User: The target is an acyl carrier protein from Bacillaceae: MTNSQKIKEVLVQLKTEVQTIDSDASWGKAIEKHDLILIGENFNKIDSIEFCHSLKEIHNIDISYGDLLQIIPTLCDSLNMKNEPAFFGEDTSKLAGYYIELF
The starting binder is a nanobody: QVQLQESGGGLVQPGGSLRLSCAASGFTFSYSVLRWYRQAPGEEREFVAFIDFDGREKNYADSVKGRFTISRDNGKNTLYLQMNSLKPEDTAVYFCVAWSVDEGSSWGQGTQVTVSS

The predicted pose of the binder on its target:
Amino acid sequence: MTNSQKIKEVLVQLKTEVQTIDSDASWGKAIEKHDLILIGENFNKIDSIEFCHSLKEIHNIDISYGDLLQIIPTLCDSLNMKNEPAFFGEDTSKLAGYYIELF
Amino acid sequence: QVQLQESGGGLVQPGGSLRLSCAASGFTFSYSVLRWYRQAPGEEREFVAFIDFDGREKNYADSVKGRFTISRDNGKNTLYLQMNSLKPEDTAVYFCVAWSVDEGSSWGQGTQVTVSS
Repeated sequence: MTNSQKIKEVLVQLKTEVQTIDSDASWGKAIEKHDLILIGENFNKIDSIEFCHSLKEIHNIDISYGDLLQIIPTLCDSLNMKNEPAFFGEDTSKLAGYYIELF
Repeated sequence: QVQLQESGGGLVQPGGSLRLSCAASGFTFSYSVLRWYRQAPGEEREFVAFIDFDGREKNYADSVKGRFTISRDNGKNTLYLQMNSLKPEDTAVYFCVAWSVDEGSSWGQGTQVTVSS
């Protein structure tokens, strides 16, 4: 399997697991097996820097951060997941990462 | 080469406040996400707080929500934890943790926080 296919499978797994969390559980605890912290008002997003670390450390997928940033938009589109580019301050010429909406 | 140095711990009475700092060097601080963990004697390390690379997104353990505030200053390469309304249950060694794109994961040596009357 390509890294892109492996990463796509991880995103599908995360989406499924986050959607099955009951209302009494901490969202942080529910994703702790991937070493990821959920963010956003609905606790439905992950940060791409944290995602890169989870891929390397938990899923043993060796991908550079630059390569990950290049494939995130395509992967999200294929899964009907929104993504939001993130920048350092207001300078939109310097992509810092993405927020990925799992649901 | 990578260094994370916590400071600001100490002895405080219940209901008191402390501000922890974590000075970072040896990696690109702005391309990192940061966490605070804590460990009480005989217990596993537990997650306390998370902050993303520019400080806009944060998350907290349920046990500290409303009492603790995580922040970062990318101009000073420093992570902070403001701890208010401290309880004896907050007694632990507090660690800062960085996940950077260029150097991977790094942990500080910790700073002791003791909440006792």
Where do they meet?

Reply: The target offers hydrophobic residues (Ile37, Ile39, Ile49, Tyr65, Phe88, Ala96) alongside acidic Asp35, Asp47 and Glu50. Numbering is sequential along each chain, rather than by antibody convention. All structures and binding changes here are computed, not measured.

User: Binder Ser100 in CDR3 has no steady contact. Does swapping it to Pro give a stronger binder?

Reply: No, predicted binding is about the same, so the start remains the incumbent. Pro100 makes no steady contact either, and gains elsewhere come with losses.

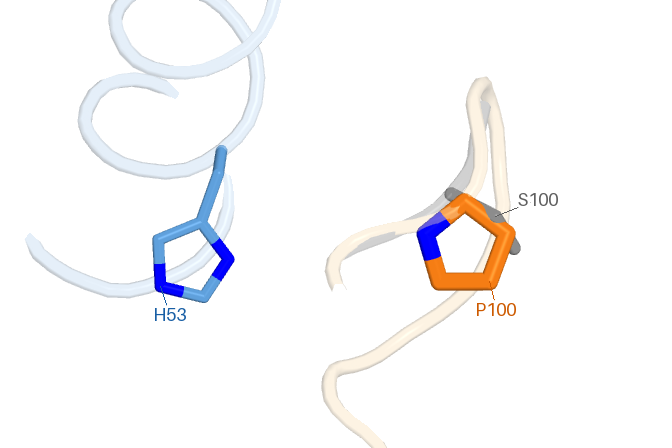
Ser100 to Pro near target His53, with the old side chain gray, the new orange and target residues blue. These views use one predicted model apiece and draw its polar contacts as dashes; the text goes by what most predictions agree on, which may be fewer bonds.

User: Consider Ser30 to Tyr, Asp52 to Ile and Gly104 to His. Ser30 touches target Phe88, Asp52 hydrogen-bonds to target Tyr99, and Gly104 is free. Which binds tighter, candidate or incumbent?

Reply: The incumbent is predicted to, by far. The candidate finds no reliable pose, leaving the cause unclear.

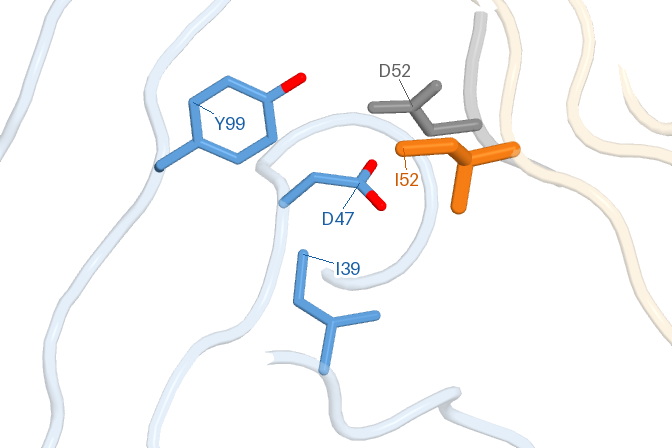
Asp52 to Ile, with target Ile39, Asp47 and Tyr99.

User: Are Ser30 to Val, Tyr31 to Met and Phe53 to His beneficial? All three old residues touch target Phe88, and both rings reach its Ala96.

Reply: Yes, the predicted gain makes this the incumbent. All three still touch Phe88, and binder His53 hydrogen-bonds to the target's Phe87 backbone. That bond may help, but no swap is isolated.

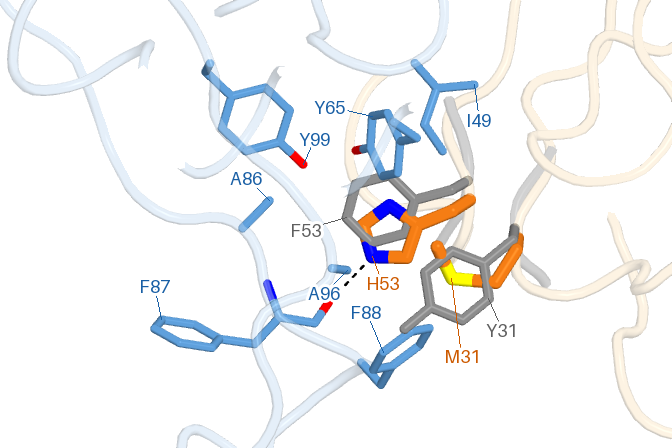
Phe53 to His and Tyr31 to Met, with target Tyr65, Phe87, Phe88 and Ala96.

User: Binder Trp99 rests against target His53. How does it bind after Trp99 to Arg?

Reply: Less well, the model predicts. Arg99 keeps that contact and adds salt bridges to target Asp35 and Glu50, so its contacts don't explain the drop.

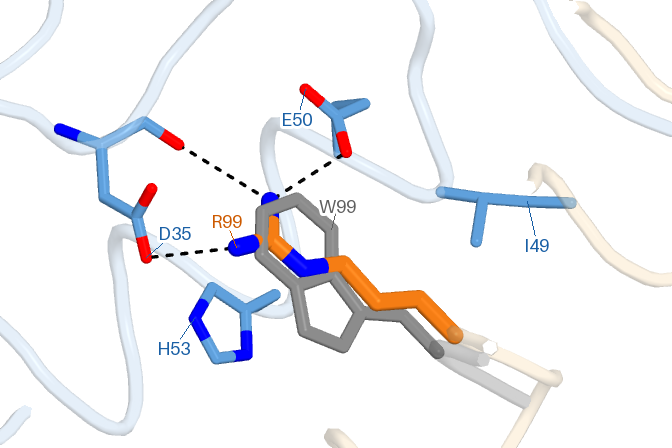
Trp99 to Arg, with target Asp35, Glu50 and His53.

User: Do Phe50 to Lys, His53 to Val and Ser100 to Gln weaken the hold? Phe50 covers target Ile37 and Ile39, while the others hydrogen-bond to its Phe87 and His53, respectively.

Reply: Yes, the predicted hold is much weaker. The pose shifts, Lys50 pairs with target Asp35, and both hydrogen bonds vanish. Charge may be a poor substitute for covering the isoleucines.

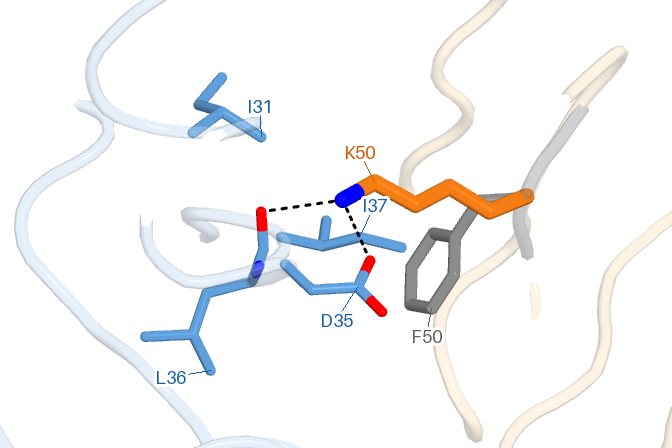
Phe50 to Lys, with the old binder overlaid on the new pose, near target Asp35, Leu36 and Ile37.

User: Ser100's backbone now bonds to target His53. Does Ser100 to Pro tighten or loosen this complex?

Reply: It loosens the modelled complex greatly. The bond survives and binder Asp102 gains contacts, so the cause isn't apparent.

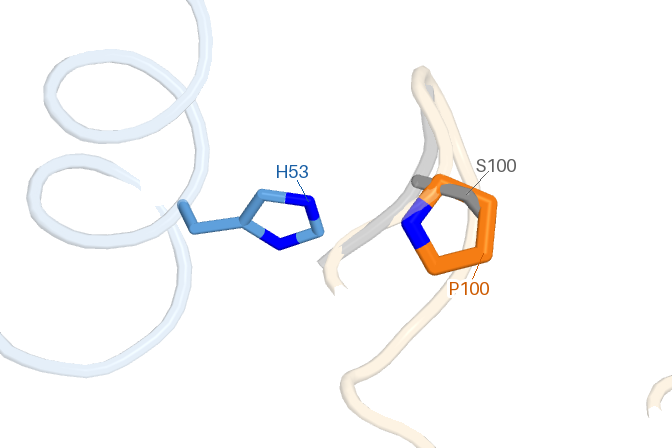
Ser100 to Pro, with target His53.

User: Do Val30 to Phe, Ser32 to Phe and Phe50 to Tyr make a stronger binder? The old residues meet target Phe88, Ile49 (barely) and Ile37, respectively.

Reply: No, it is predicted to be far weaker, with no dependable pose. The added bulk may not fit.

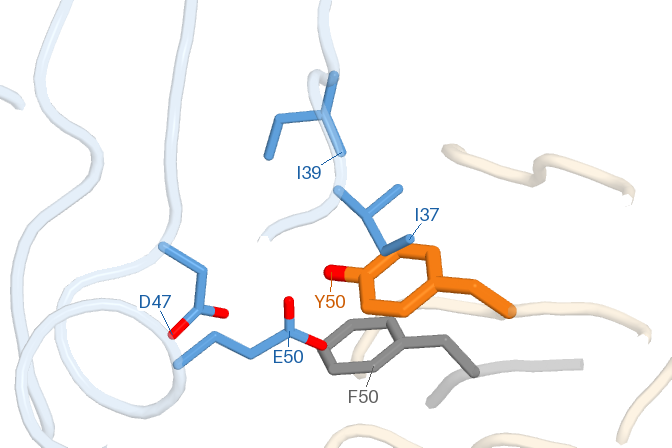
Phe50 to Tyr, with target Ile37, Ile39, Asp47 and Glu50.

User: Take Met31 to Arg, Ser100 to Thr and Gly104 to Tyr. Met31 touches target Tyr65 and Phe88; the others meet its His53. Which design binds tighter?

Reply: The incumbent, by a wide predicted margin. Arg31 loses Tyr65, and both CDR3 positions lose His53. Charge may suit position 31's hydrophobic surroundings poorly.

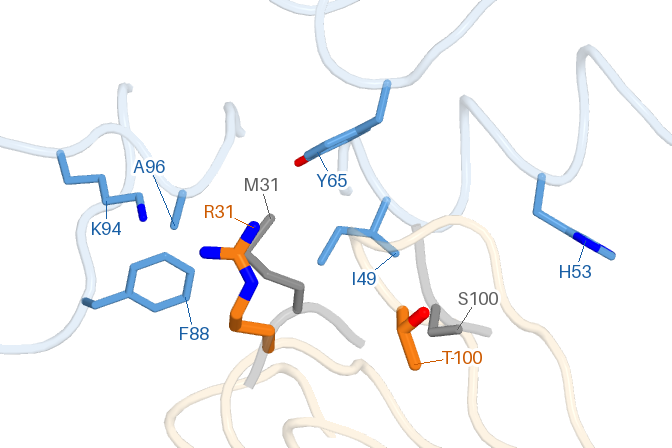
Met31 to Arg and Ser100 to Thr, with target Ile49, His53, Tyr65 and Phe88.

User: Do Val30 to Ser, His53 to Phe and Ser100 to Pro help? The first two touch target Phe88, and Ser100 bonds to its His53.

Reply: No, they are predicted to hurt. Ser30 only grazes Phe88, Pro100 loses its bond, and Phe53 cannot hydrogen-bond to target Phe87. Any of these could contribute.

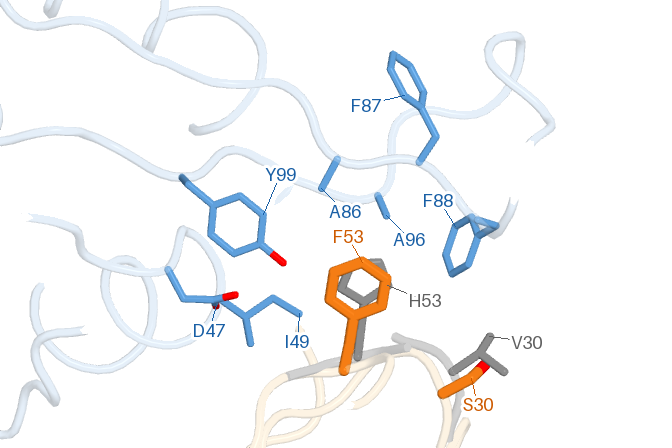
His53 to Phe and Val30 to Ser, with target Ala86, Phe87, Phe88 and Ala96.

User: How does it bind after Val30 to Ser, Met31 to Phe and Trp99 to Arg? The first two touch target Phe88, and Trp99 its His53.

Reply: Better, by prediction, and this becomes the incumbent. Phe31 spans target Ile49, Tyr65, Phe88 and Ala96, while Arg99 pairs with Asp35 and Glu50. Since Arg99 alone scored worse, the CDR1 swaps seem to matter, perhaps through Phe31's broader packing.

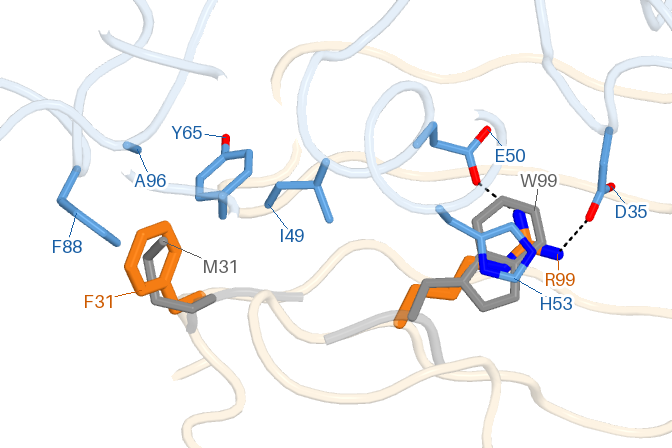
Met31 to Phe and Trp99 to Arg, with target Asp35, Ile49, Glu50, Tyr65 and Phe88.

User: Do His53 to Asn, Arg99 to Tyr and Ser100 to Glu reduce the hold? His53 bonds to target Phe87, Arg99 has its salt bridges, and Ser100 is now free.

Reply: Yes, the predicted hold weakens. That bond and both bridges go, and binder Phe31 loses much of its packing. Glu100 also adds negative charge near an acidic surface, which may hurt.

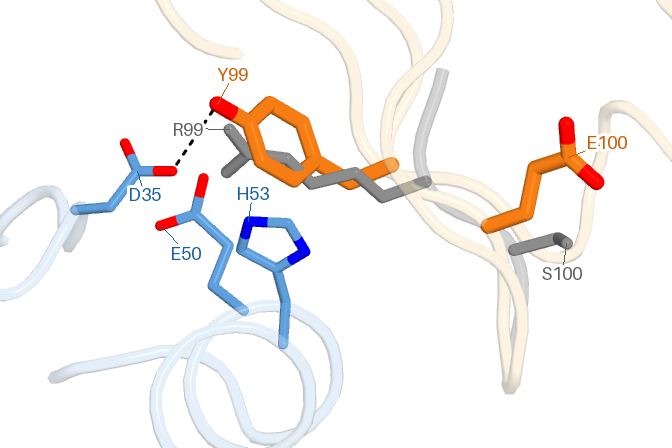
Arg99 to Tyr and Ser100 to Glu, with target Asp35, Glu50 and His53.

User: Do Ser32 to Lys, His53 to Arg and Ser105 to Trp tighten or loosen things? The serines graze target Ile49 and His53; binder His53 lies against its Phe88.

Reply: The computed complex loosens sharply, with no trustworthy pose. Each replacement is larger, so crowding is plausible.

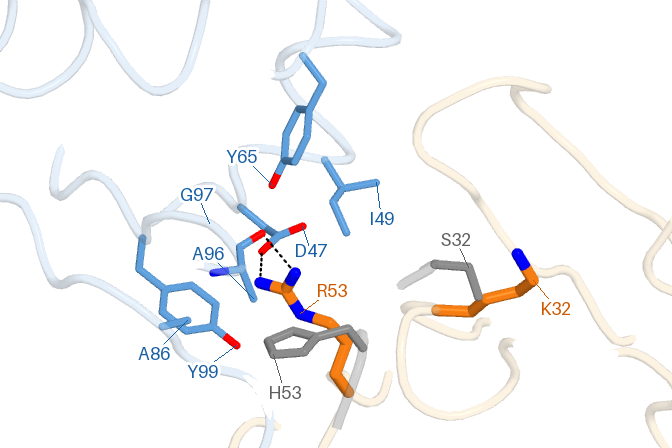
His53 to Arg and Ser32 to Lys, with target Asp47, Ile49 and Ala96.

User: Is it stronger with Ser30 to Phe, Val101 to Tyr and Ser105 to Val? Val101 packs against target Ile49 and Tyr65; the serines brush its Phe88 and His53.

Reply: No, it is predicted to be much weaker. Tyr101 loses Ile49, and binder Phe31 loses Ile49 and Tyr65. The bigger rings may crowd Phe31 out.

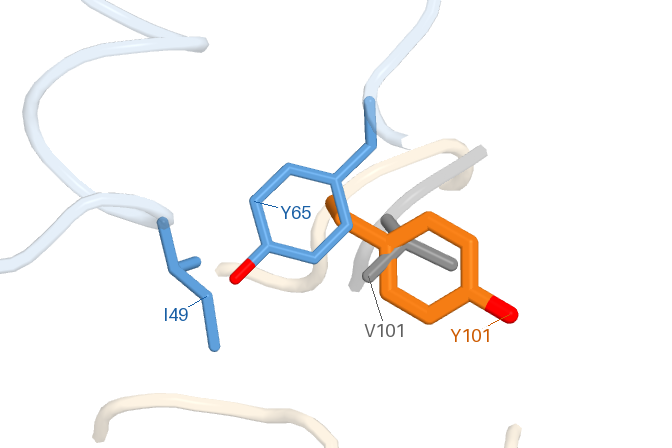
Val101 to Tyr, with target Ile49 and Tyr65.

User: Consider Val33 to Ala, Phe50 to Arg and Val101 to Trp. Both valines touch target Ile49, and Phe50 its Ile37 and Ile39. Which design holds tighter?

Reply: The prediction strongly favors the incumbent. No convincing pose emerges, perhaps because three hydrophobic contacts are disturbed together.

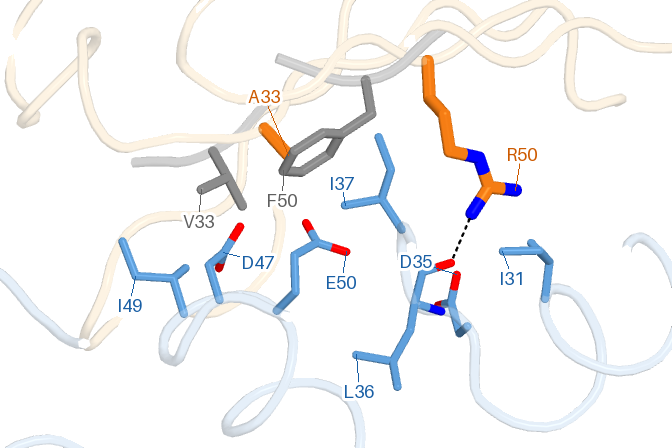
Phe50 to Arg and Val33 to Ala, with target Ile37, Ile49 and Glu50.

User: Ser100 has no steady contact in this incumbent. Is Ser100 to Pro beneficial?

Reply: Yes, predicted binding improves, making this the incumbent. Pro100's backbone bonds to target His53, binder Arg99 gains target Glu57, and binder Asp102 pairs with target Lys56. Proline may stiffen CDR3 in a useful shape, but its earlier outcomes suggest this depends on the surrounding residues.

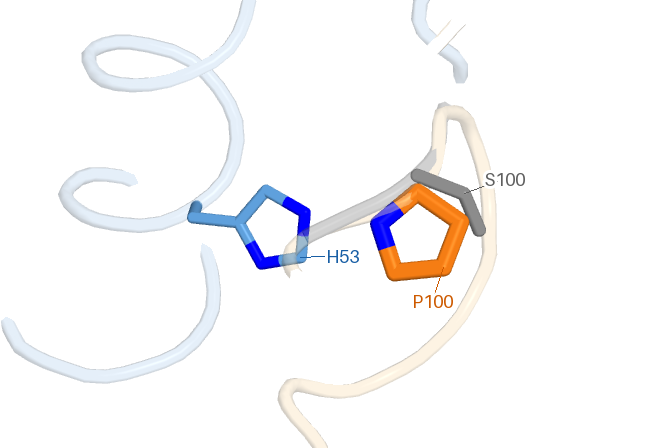
Ser100 to Pro, with target His53.

User: Binder Arg35 forms salt bridges with target Asp35 and Glu50. How does it bind after Arg35 to Tyr?

Reply: Less well, according to the model. Tyr35 hydrogen-bonds to Glu50 and still touches target Ile37, but loses Asp35. A neutral ring probably cannot replace the charge pairing.

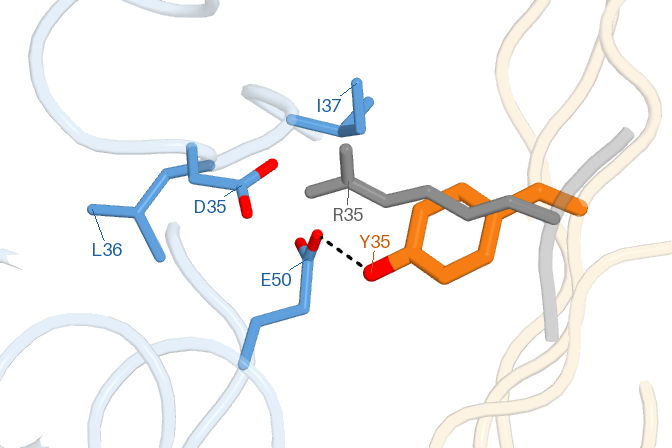
Arg35 to Tyr, with target Asp35, Ile37 and Glu50.

User: Do Arg35 to Phe, Arg99 to His and Pro100 to Tyr weaken the hold? Both arginines pair with target acids, and Pro100 bonds to its His53.

Reply: Yes, the predicted hold drops greatly. His99 hydrogen-bonds to target Glu50, but Tyr100 loses contact and both arginines' salt bridges disappear, probably leaving the acids poorly compensated.

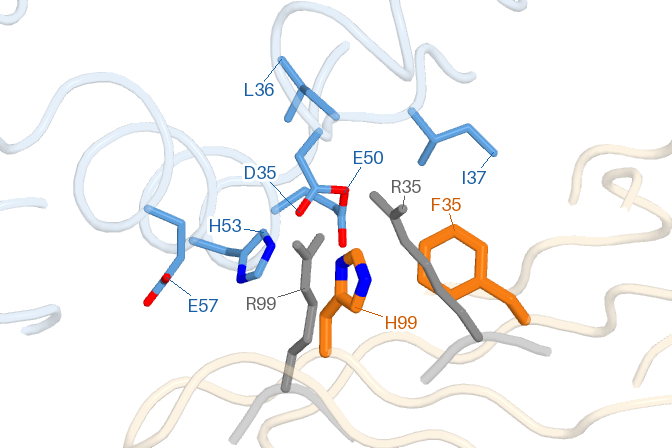
Arg99 to His and Arg35 to Phe, with target Asp35, Glu50, His53 and Glu57.

User: Binder Asp54 hydrogen-bonds to the target's Gly89 backbone. Does Asp54 to Asn tighten or loosen the complex?

Reply: Neither; predicted binding is about unchanged, so the incumbent stays. Asn54 bonds to the target's Phe87 backbone instead, apparently an even trade.

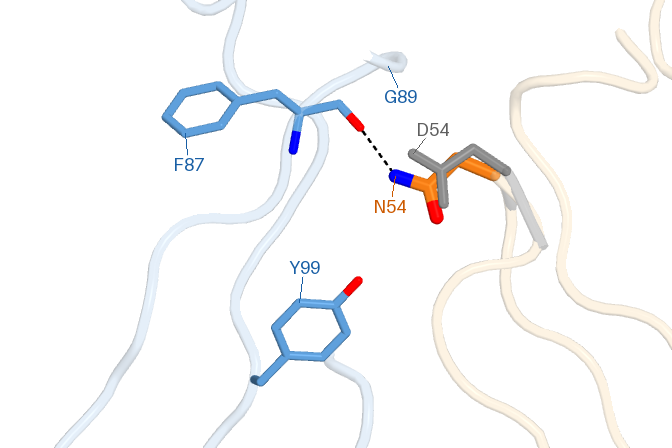
Asp54 to Asn, with target Phe87, Gly89 and Tyr99.

User: Which design is best overall?

Reply: The one carrying Tyr31 to Phe, Phe53 to His, Trp99 to Arg and Ser100 to Pro: QVQLQESGGGLVQPGGSLRLSCAASGFTFSFSVLRWYRQAPGEEREFVAFIDHDGREKNYADSVKGRFTISRDNGKNTLYLQMNSLKPEDTAVYFCVARPVDEGSSWGQGTQVTVSS
Its modelled interface is confident, and it is predicted to bind far better than the start.

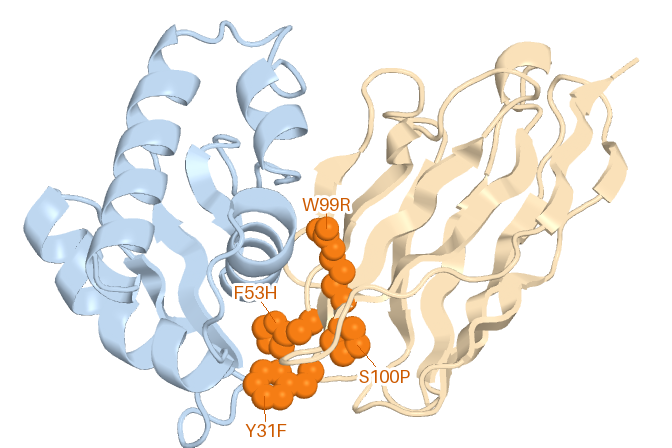
The whole final complex, with the target pale blue, the binder pale orange and changed side chains as orange spheres.

User: What does this target want from a binder?

Reply: The predictions favor hydrophobic packing beside positive charge. Binder Phe31, Val33 and Val101 surround target Ile49, with Phe31 also reaching Tyr65 and Phe88, while binder Phe50 covers target Ile37 and Ile39. Binder His53 offers both a ring for target Phe88 and a hydrogen bond to Phe87's backbone.

Binder Arg35 pairs with target Asp35 and Glu50. Arg99 and Pro100 extend that polar network, but are favored only in the designs carrying Phe31. Position 54 accepts Asp or Asn.

The predictions argue against removing Arg35's charge and, less certainly because these swaps came in groups, against charge at binder positions 31 or 50 and bulk at 30, 32 or 101.